Side-chain replacements in a minibinder against a DUF1398 domain-containing protein

The binder covered a mixed surface on its target, a DUF1398 domain-containing protein from Betaproteobacteria. The surface comprised an N-terminal helix bearing charged residues and histidines, a nonpolar loop rich in proline and methionine, and a later helix with glutamates beside nonpolar side chains.

Target sequence: MNLTVRDVIEKCAHESHTGILTFPEVLGRLIEVGVESYFVDYRDQSTTYYLSNTDAHRVAMPMLPIEMPNAFNKDGVISAIRGAQSDRLRYPEFLELTMSAGCIGYIVWIAGRHVSYYGRRGEVHVEHFPSE

Starting binder, 63 residues: SEERLRRAIELSYQVDMLIAMIRVAKRRYYKKYGKDPEKFRRKYEKFYRQLERIIEEIEEELQ

The two are predicted to dock like this:
């Protein structure tokens, strides 16, 4: 992997996780360096970025030490998403709310323009990117 | 070296992310149980140990 691309991804991951960048800003930065999807794994405490040239880069991502319930509360996940979209929540709070709702991670399909949120039993909620 | 600098920067990002997580955990804890810094620190001691370990690693990389 190109070291410049790796550096951009790592900085973007940092600024996303700390709540500095909005979701559209994160997508813009990742698109520029060729990322087509990424998987945020709450239990593994990592984000893996997948590039269109088939390269992958895994970044360690500290998570909250809260239990992720067996039950998947879809309404709780949707509420957290709406809070983030409306700028009421920054990313660390979004993590807290989705973890508490039983979410164990999500895949951002940049090329597919949607996000898939997963529960512990394979439940899935699909959120499409907002229209302009 | 450049490799050591890159590693130190990566580790510093982890420090920032941990601090962001500690802040959210603290807000949640104080809302639920009342403000008690000593009890909070004991409950989340693993975070603080992880933070100390990463800071030590940064210092090693910058030697």

All structures and binding outcomes described here were computed, not measured. Each candidate was built from, and compared with, the best design at that point, called the reference. Replacement positions always refer to the binder, whose first helix lay across the site while its second touched the target's loop.

Replacing R with L at position 27 was a probable impairment to binding. Toward the end of the binder's first helix, R27 had formed a salt bridge with target E93. Leucine, shorter and uncharged, found no lasting partner, and binder V24 and Y44 lost their packing against target E96 and P65, respectively. A new contact between binder Q14 and target P62 apparently did not compensate, and the starting design remained the reference.

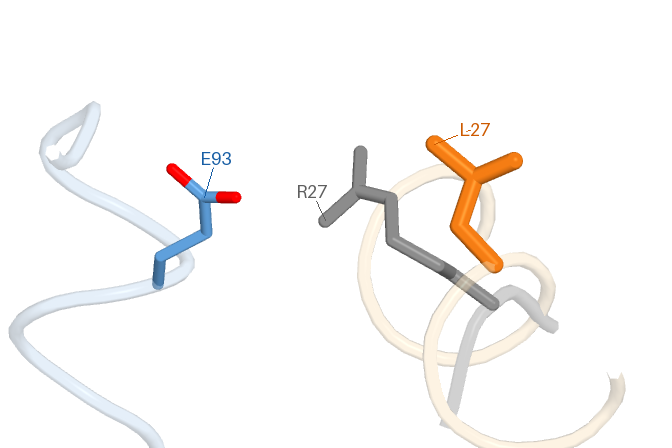
R to L at position 27 is shown beside target E93, with the old side chain gray, the new one orange and target residues blue. Here and below, any dashes link polar atoms that lie close in one sampled model; the discussion ignores those that don't recur across predictions.

With Y to F at position 13, predicted association was disfavored relative to the reference. Binder Y13 had rested against E10, K11 and H14 on the target's N-terminal helix. Phenylalanine kept target E10 and H14 but lost K11. It lacks only the tyrosine hydroxyl, which suggested that a polar tip suited this charged patch. Tyrosine was kept.

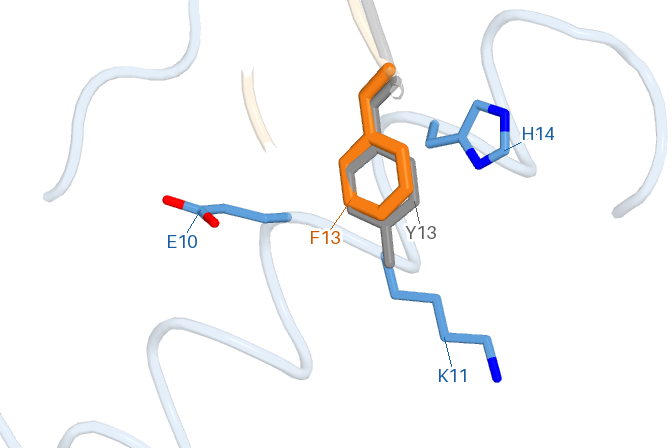
Y to F at position 13 is shown with target E10, K11 and H14.

After M to P at position 17 together with A to E at position 20, computed affinity stood far below that of the reference. Binder M17 had reached between the target's helix and loop, touching H14, H17, M61 and P62, while binder A20 sat against target T18. The candidate could not be placed reliably, so its contacts were unknown. Proline tends to break a helix, and glutamate may have forced a charge into a tight space. Either could have been responsible, and both were discarded.

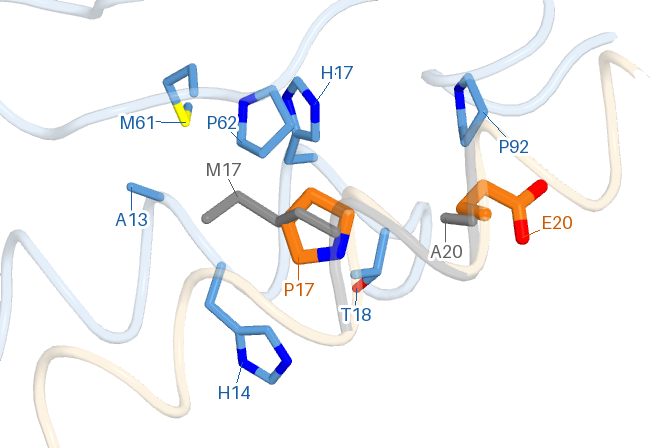
M to P at position 17 and A to E at position 20 are overlaid on the reference pose, near target H14, H17, T18, M61 and P62.

R to E at position 27 was predicted to render the binder about as potent as the reference. The reversed charge exchanged a salt bridge with target E93 for one with target R90, while some packing shifted elsewhere. Because the target offered both charges here, either sign could apparently find a partner, as leucine could not. With no clear gain, the reference was unchanged.

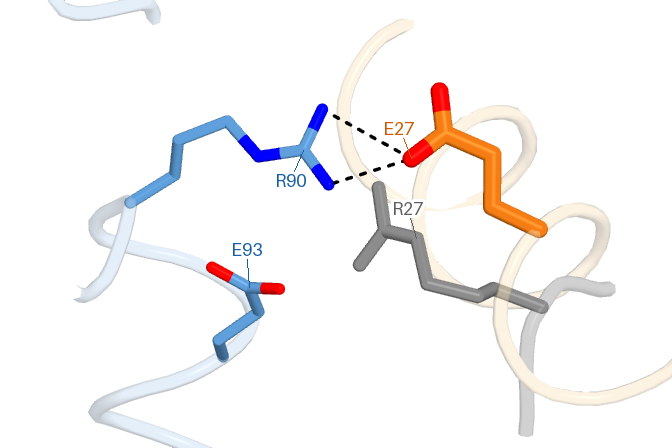
R to E at position 27 is shown with target R90 and E93.

E to Q at position 10, combined with L to I at position 18, left a stronger binder in the prediction. Binder E10 had sat close to the target's own E10, setting negative charges against each other. Glutamine, similar in size but neutral, packed against that glutamate and hydrogen-bonded to it. Binder I18 touched target P62 as leucine had. Elsewhere, binder Q14 gained a hydrogen bond to the backbone of target A60, and binder F47 left target L64. Relief of repulsion was the likeliest explanation, although neither replacement was tested alone. Both were carried forward in the new reference.

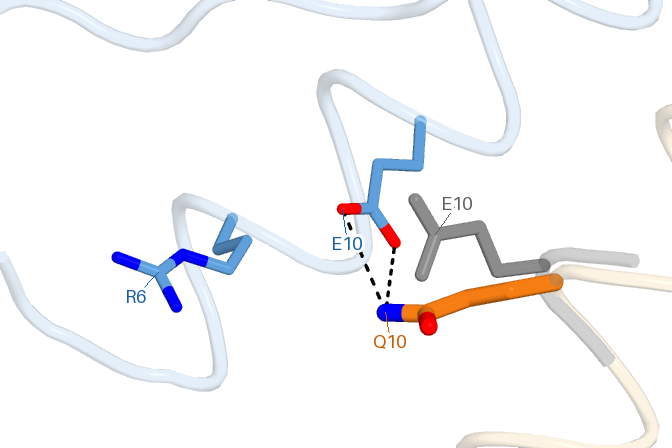
E to Q at position 10 is shown with target R6 and E10.

R to E at position 23 probably impaired binding. Neither side chain at this first-helix position held a lasting contact with the target, so direct contacts did not explain the result. Binder Q10 lost its hydrogen bond to target E10, and binder R27 its packing against target E93. Added negative charge near an acidic surface may have acted indirectly. Arginine stayed.

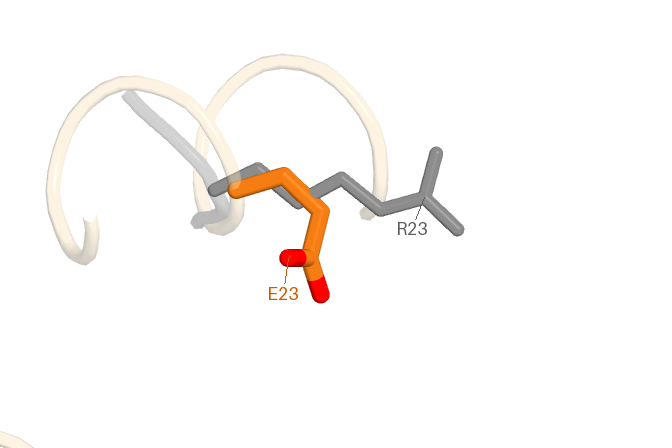
R to E at position 23 is shown with no target residue near enough to draw.

For the candidate carrying R to K at position 6 and Y to F at position 13, modelled association was less favorable than for the reference. Near the start of the helix, binder R6 had formed a salt bridge with target D7, which lysine only grazed. Arginine's longer reach and broader charged group may have mattered. Binder F13 kept all of tyrosine's packing partners this time, but it had been unfavorable alone, so the loss could not be assigned to lysine. Neither was adopted.

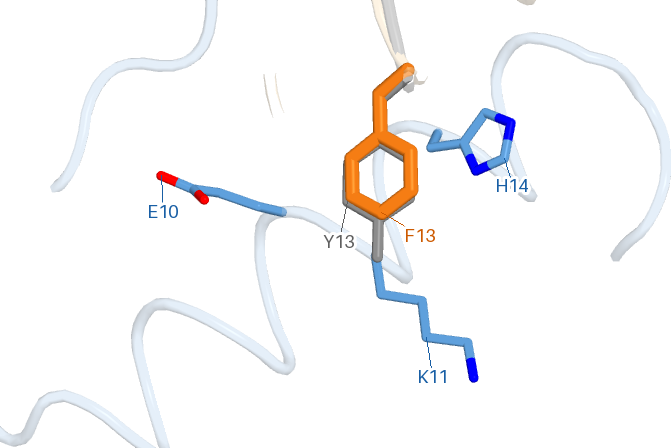
Y to F at position 13 is shown against target E10, K11 and H14.

Predicted affinity after V to L at position 24 fell below that of the reference. Binder V24 had fitted against L64, P92 and E96, where the target's loop met its later helix. Leucine traded target E96 for E93, while binder M21 lost target L95 and binder R28 lost its hydrogen bond to target S100. The larger side chain seemed to disturb its neighbors, and valine was retained.

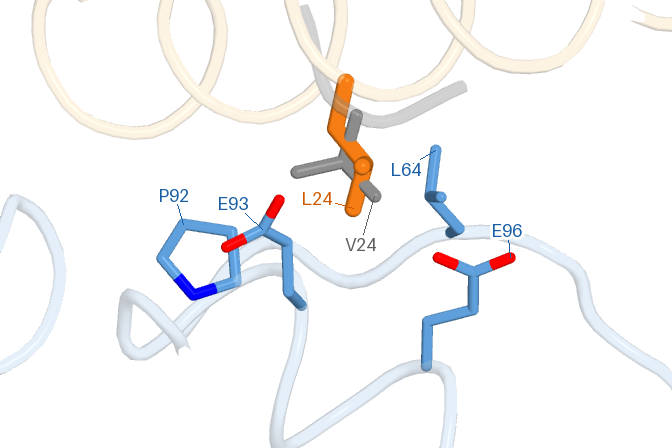
V to L at position 24 is shown with target L64, P92, E93 and E96.

M to F at position 21, with I to F at position 22, was expected to make the binder far less potent than the reference. Binder M21 had occupied a pocket lined by target P62, M63, L64, P92 and L95. F21 gained target H17 but lost P62, and F22 reached target L64 from a position that had made no stable contact. Meanwhile, binder Q14 lost its hydrogen bond, binder A20 left target T18, and binder V24 left target L64. The rigid rings may have shifted the helix, though their separate effects were unknown. The pair was dropped.

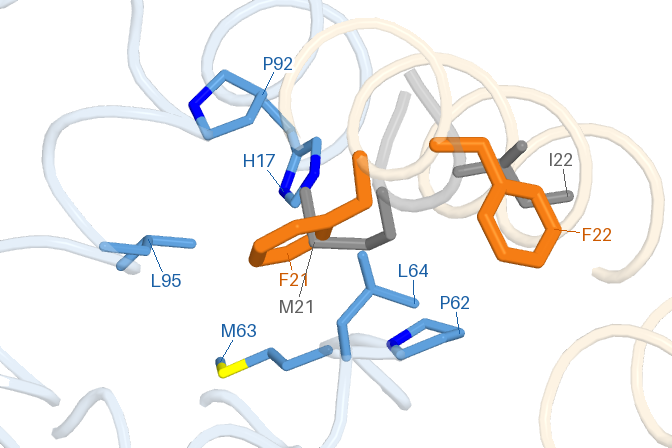
M to F at position 21 and I to F at position 22 are shown with target H17, P62, M63, L64, P92 and L95.

R to Q at position 28 was probably a wash for binding. Binder R28 had packed against target I66 and E96, with a salt bridge to E96 and a hydrogen bond to S100. Glutamine kept only the packing against target E96. Polar contacts at the rim of an interface compete with water, which may explain why losing these cost so little. The reference kept arginine.

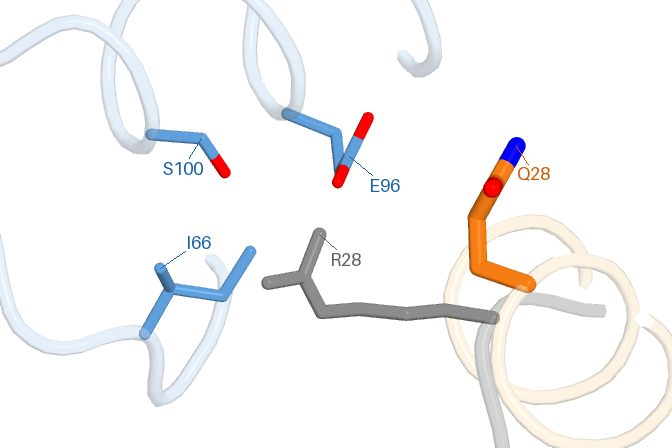
R to Q at position 28 is shown with target I66, E96 and S100.

With A to G at position 20, computed association was disfavored relative to the reference. The methyl group of binder A20 had rested on target T18, whereas glycine only brushed target P92. Binder V24 also slipped from target L64 and E96 toward E93. Glycine probably both left a gap and made the helix less stable, and it was not carried forward.

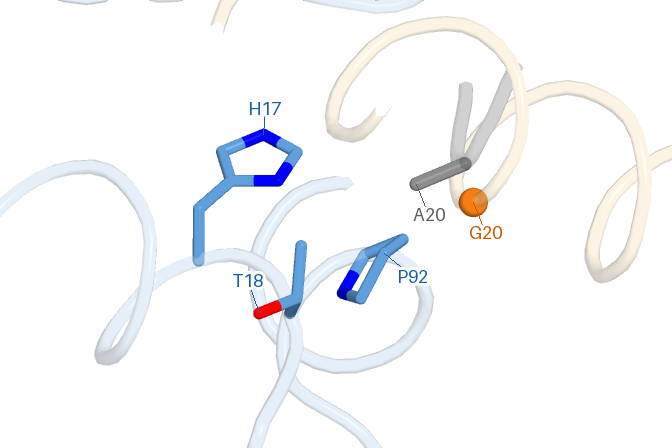
A to G at position 20 is shown with target H17, T18 and P92.

After Y to H at position 13 and R to Q at position 27, expected affinity stood below that of the reference. The smaller ring of binder H13 kept target H14 but no longer covered target E10 and K11. Binder Q27 hardly reached target E93, where arginine had made a salt bridge. Both losses resembled earlier ones at these positions, and either could have contributed. The reference stood.

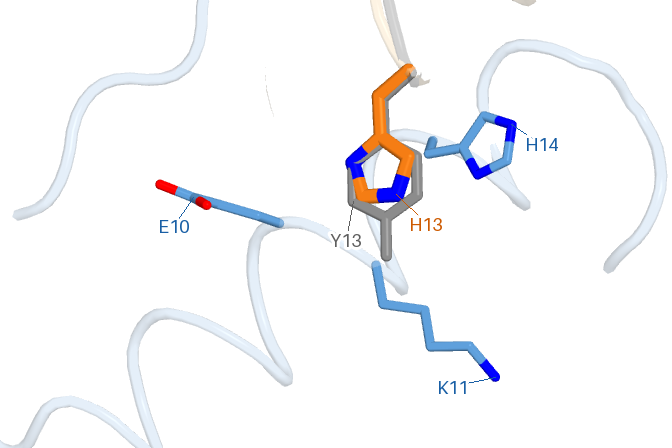
Y to H at position 13 is shown with target E10, K11 and H14.

R to L at position 6, together with M to L at position 17, was predicted to render the binder far less potent than the reference. No dependable model of the complex emerged. Leucine could not reproduce the salt bridge from binder R6 to target D7, and its branched shape may have fitted poorly where flexible M17 had lain between the target's helix and loop. This echoed the earlier loss of binder M17, though that too had come with another replacement. Both replacements were set aside.

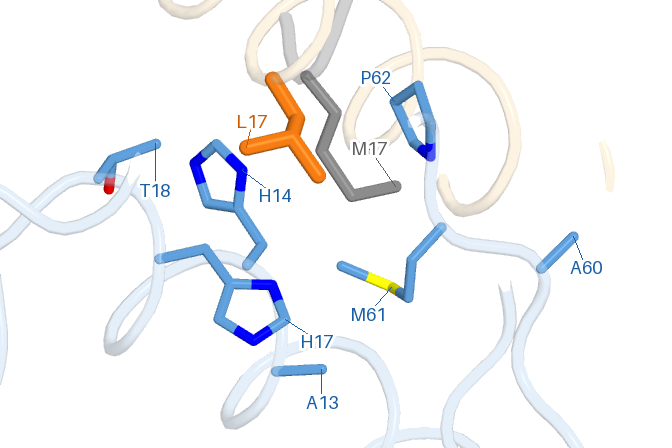
M to L at position 17 is shown near target H14, H17, M61 and P62.

R to P at position 6 with V to I at position 24 left a weaker binder in the model. Proline gave up the salt bridge to target D7 and may have strained the start of the helix. Binder I24 kept all of valine's partners and added target E93. The contacts therefore pointed toward position 6, but extra bulk at position 24 could not be excluded as a cause. Neither was kept.

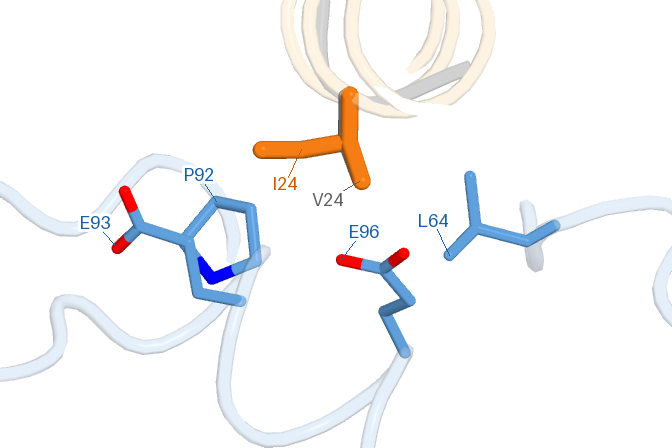
V to I at position 24 is shown with target L64, P92, E93 and E96.

Y to K at position 13 with A to Y at position 20 was a probable impairment to binding. Of tyrosine's partners, binder K13 retained only target H14. Binder Y20 spread over target H17, T18 and P92, and binder R6 gained a salt bridge with target E10. However, binder Q14 lost its hydrogen bond, and binder M21 and V24 lost target L95 and L64, respectively. The new contacts apparently did not repay the lost ring and disturbed packing, so the reference was unchanged.

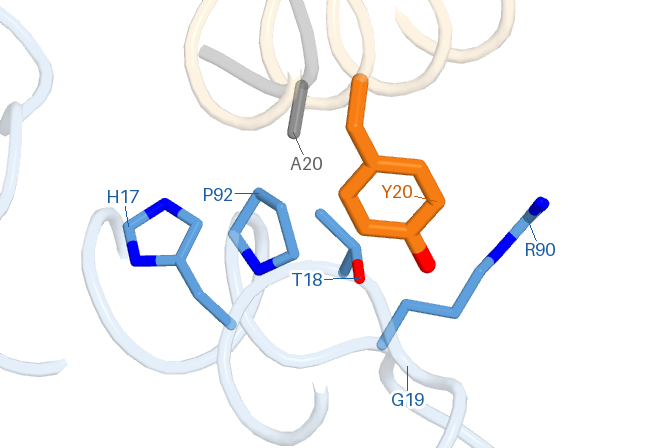
A to Y at position 20 is shown with target H17, T18, G19, R90 and P92.

For the binder carrying M to H at position 21, predicted association was favored over the reference. Like methionine, histidine packed against target M63, P92 and L95. It also lay against target H17 and hydrogen-bonded to it and to the backbone of target P62 and L64. A pocket lined with nonpolar side chains can still expose polar backbone groups, and histidine's ring nitrogens could serve them as methionine and phenylalanine could not. This seemed to outweigh the loss of binder Q14's hydrogen bond and of some packing by binder A20 and V24. The candidate became the reference.

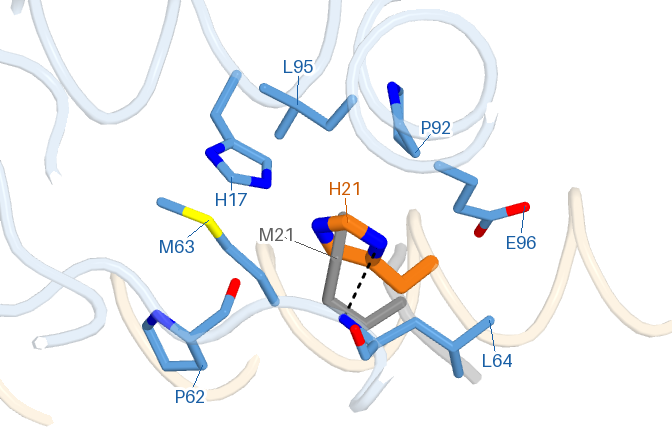
M to H at position 21 is shown with target H17, P62, M63, L64, P92 and L95.

The best design overall combined E to Q at position 10, L to I at position 18 and M to H at position 21. Its complex was modelled with confidence, and its predicted binding was far better than that of the starting design.

Final binder: SEERLRRAIQLSYQVDMIIAHIRVAKRRYYKKYGKDPEKFRRKYEKFYRQLERIIEEIEEELQ

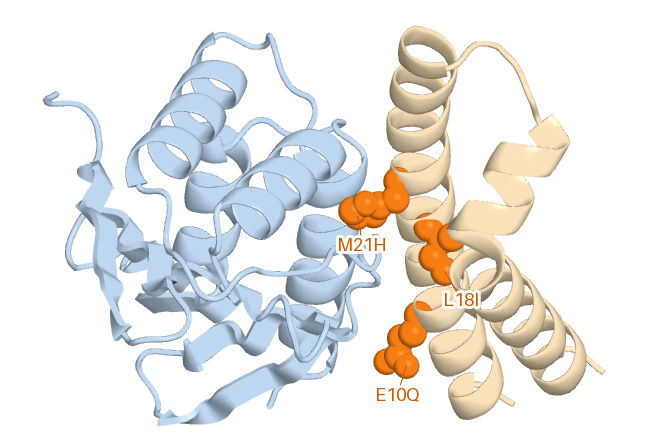
The whole final complex is shown with the target pale blue, the binder pale orange and the side chains that differ from the start as orange spheres.

The predictions favored a binder whose first helix combined close packing with well-placed polar groups. At the center, they favored histidine at position 21, hydrogen-bonded to target H17 and the loop backbone, and methionine at position 17, although that residue was only replaced in pairs. Along the target's N-terminal helix, they favored tyrosine at binder position 13 and, on paired evidence, neutral glutamine at position 10 and arginine at position 6. Isoleucine at position 18 preserved nonpolar contact with target P62, while compact alanine and valine suited positions 20 and 24.

The rim was more tolerant. Position 28 accepted glutamine, and position 27 accepted either charge, though it held no lasting contact in the final complex. The predictions argued against leucine at position 27, glutamate at position 23, glycine at position 20 and, less directly, an acid facing target E10, proline within the helix, or large aromatic side chains at positions 20 to 22.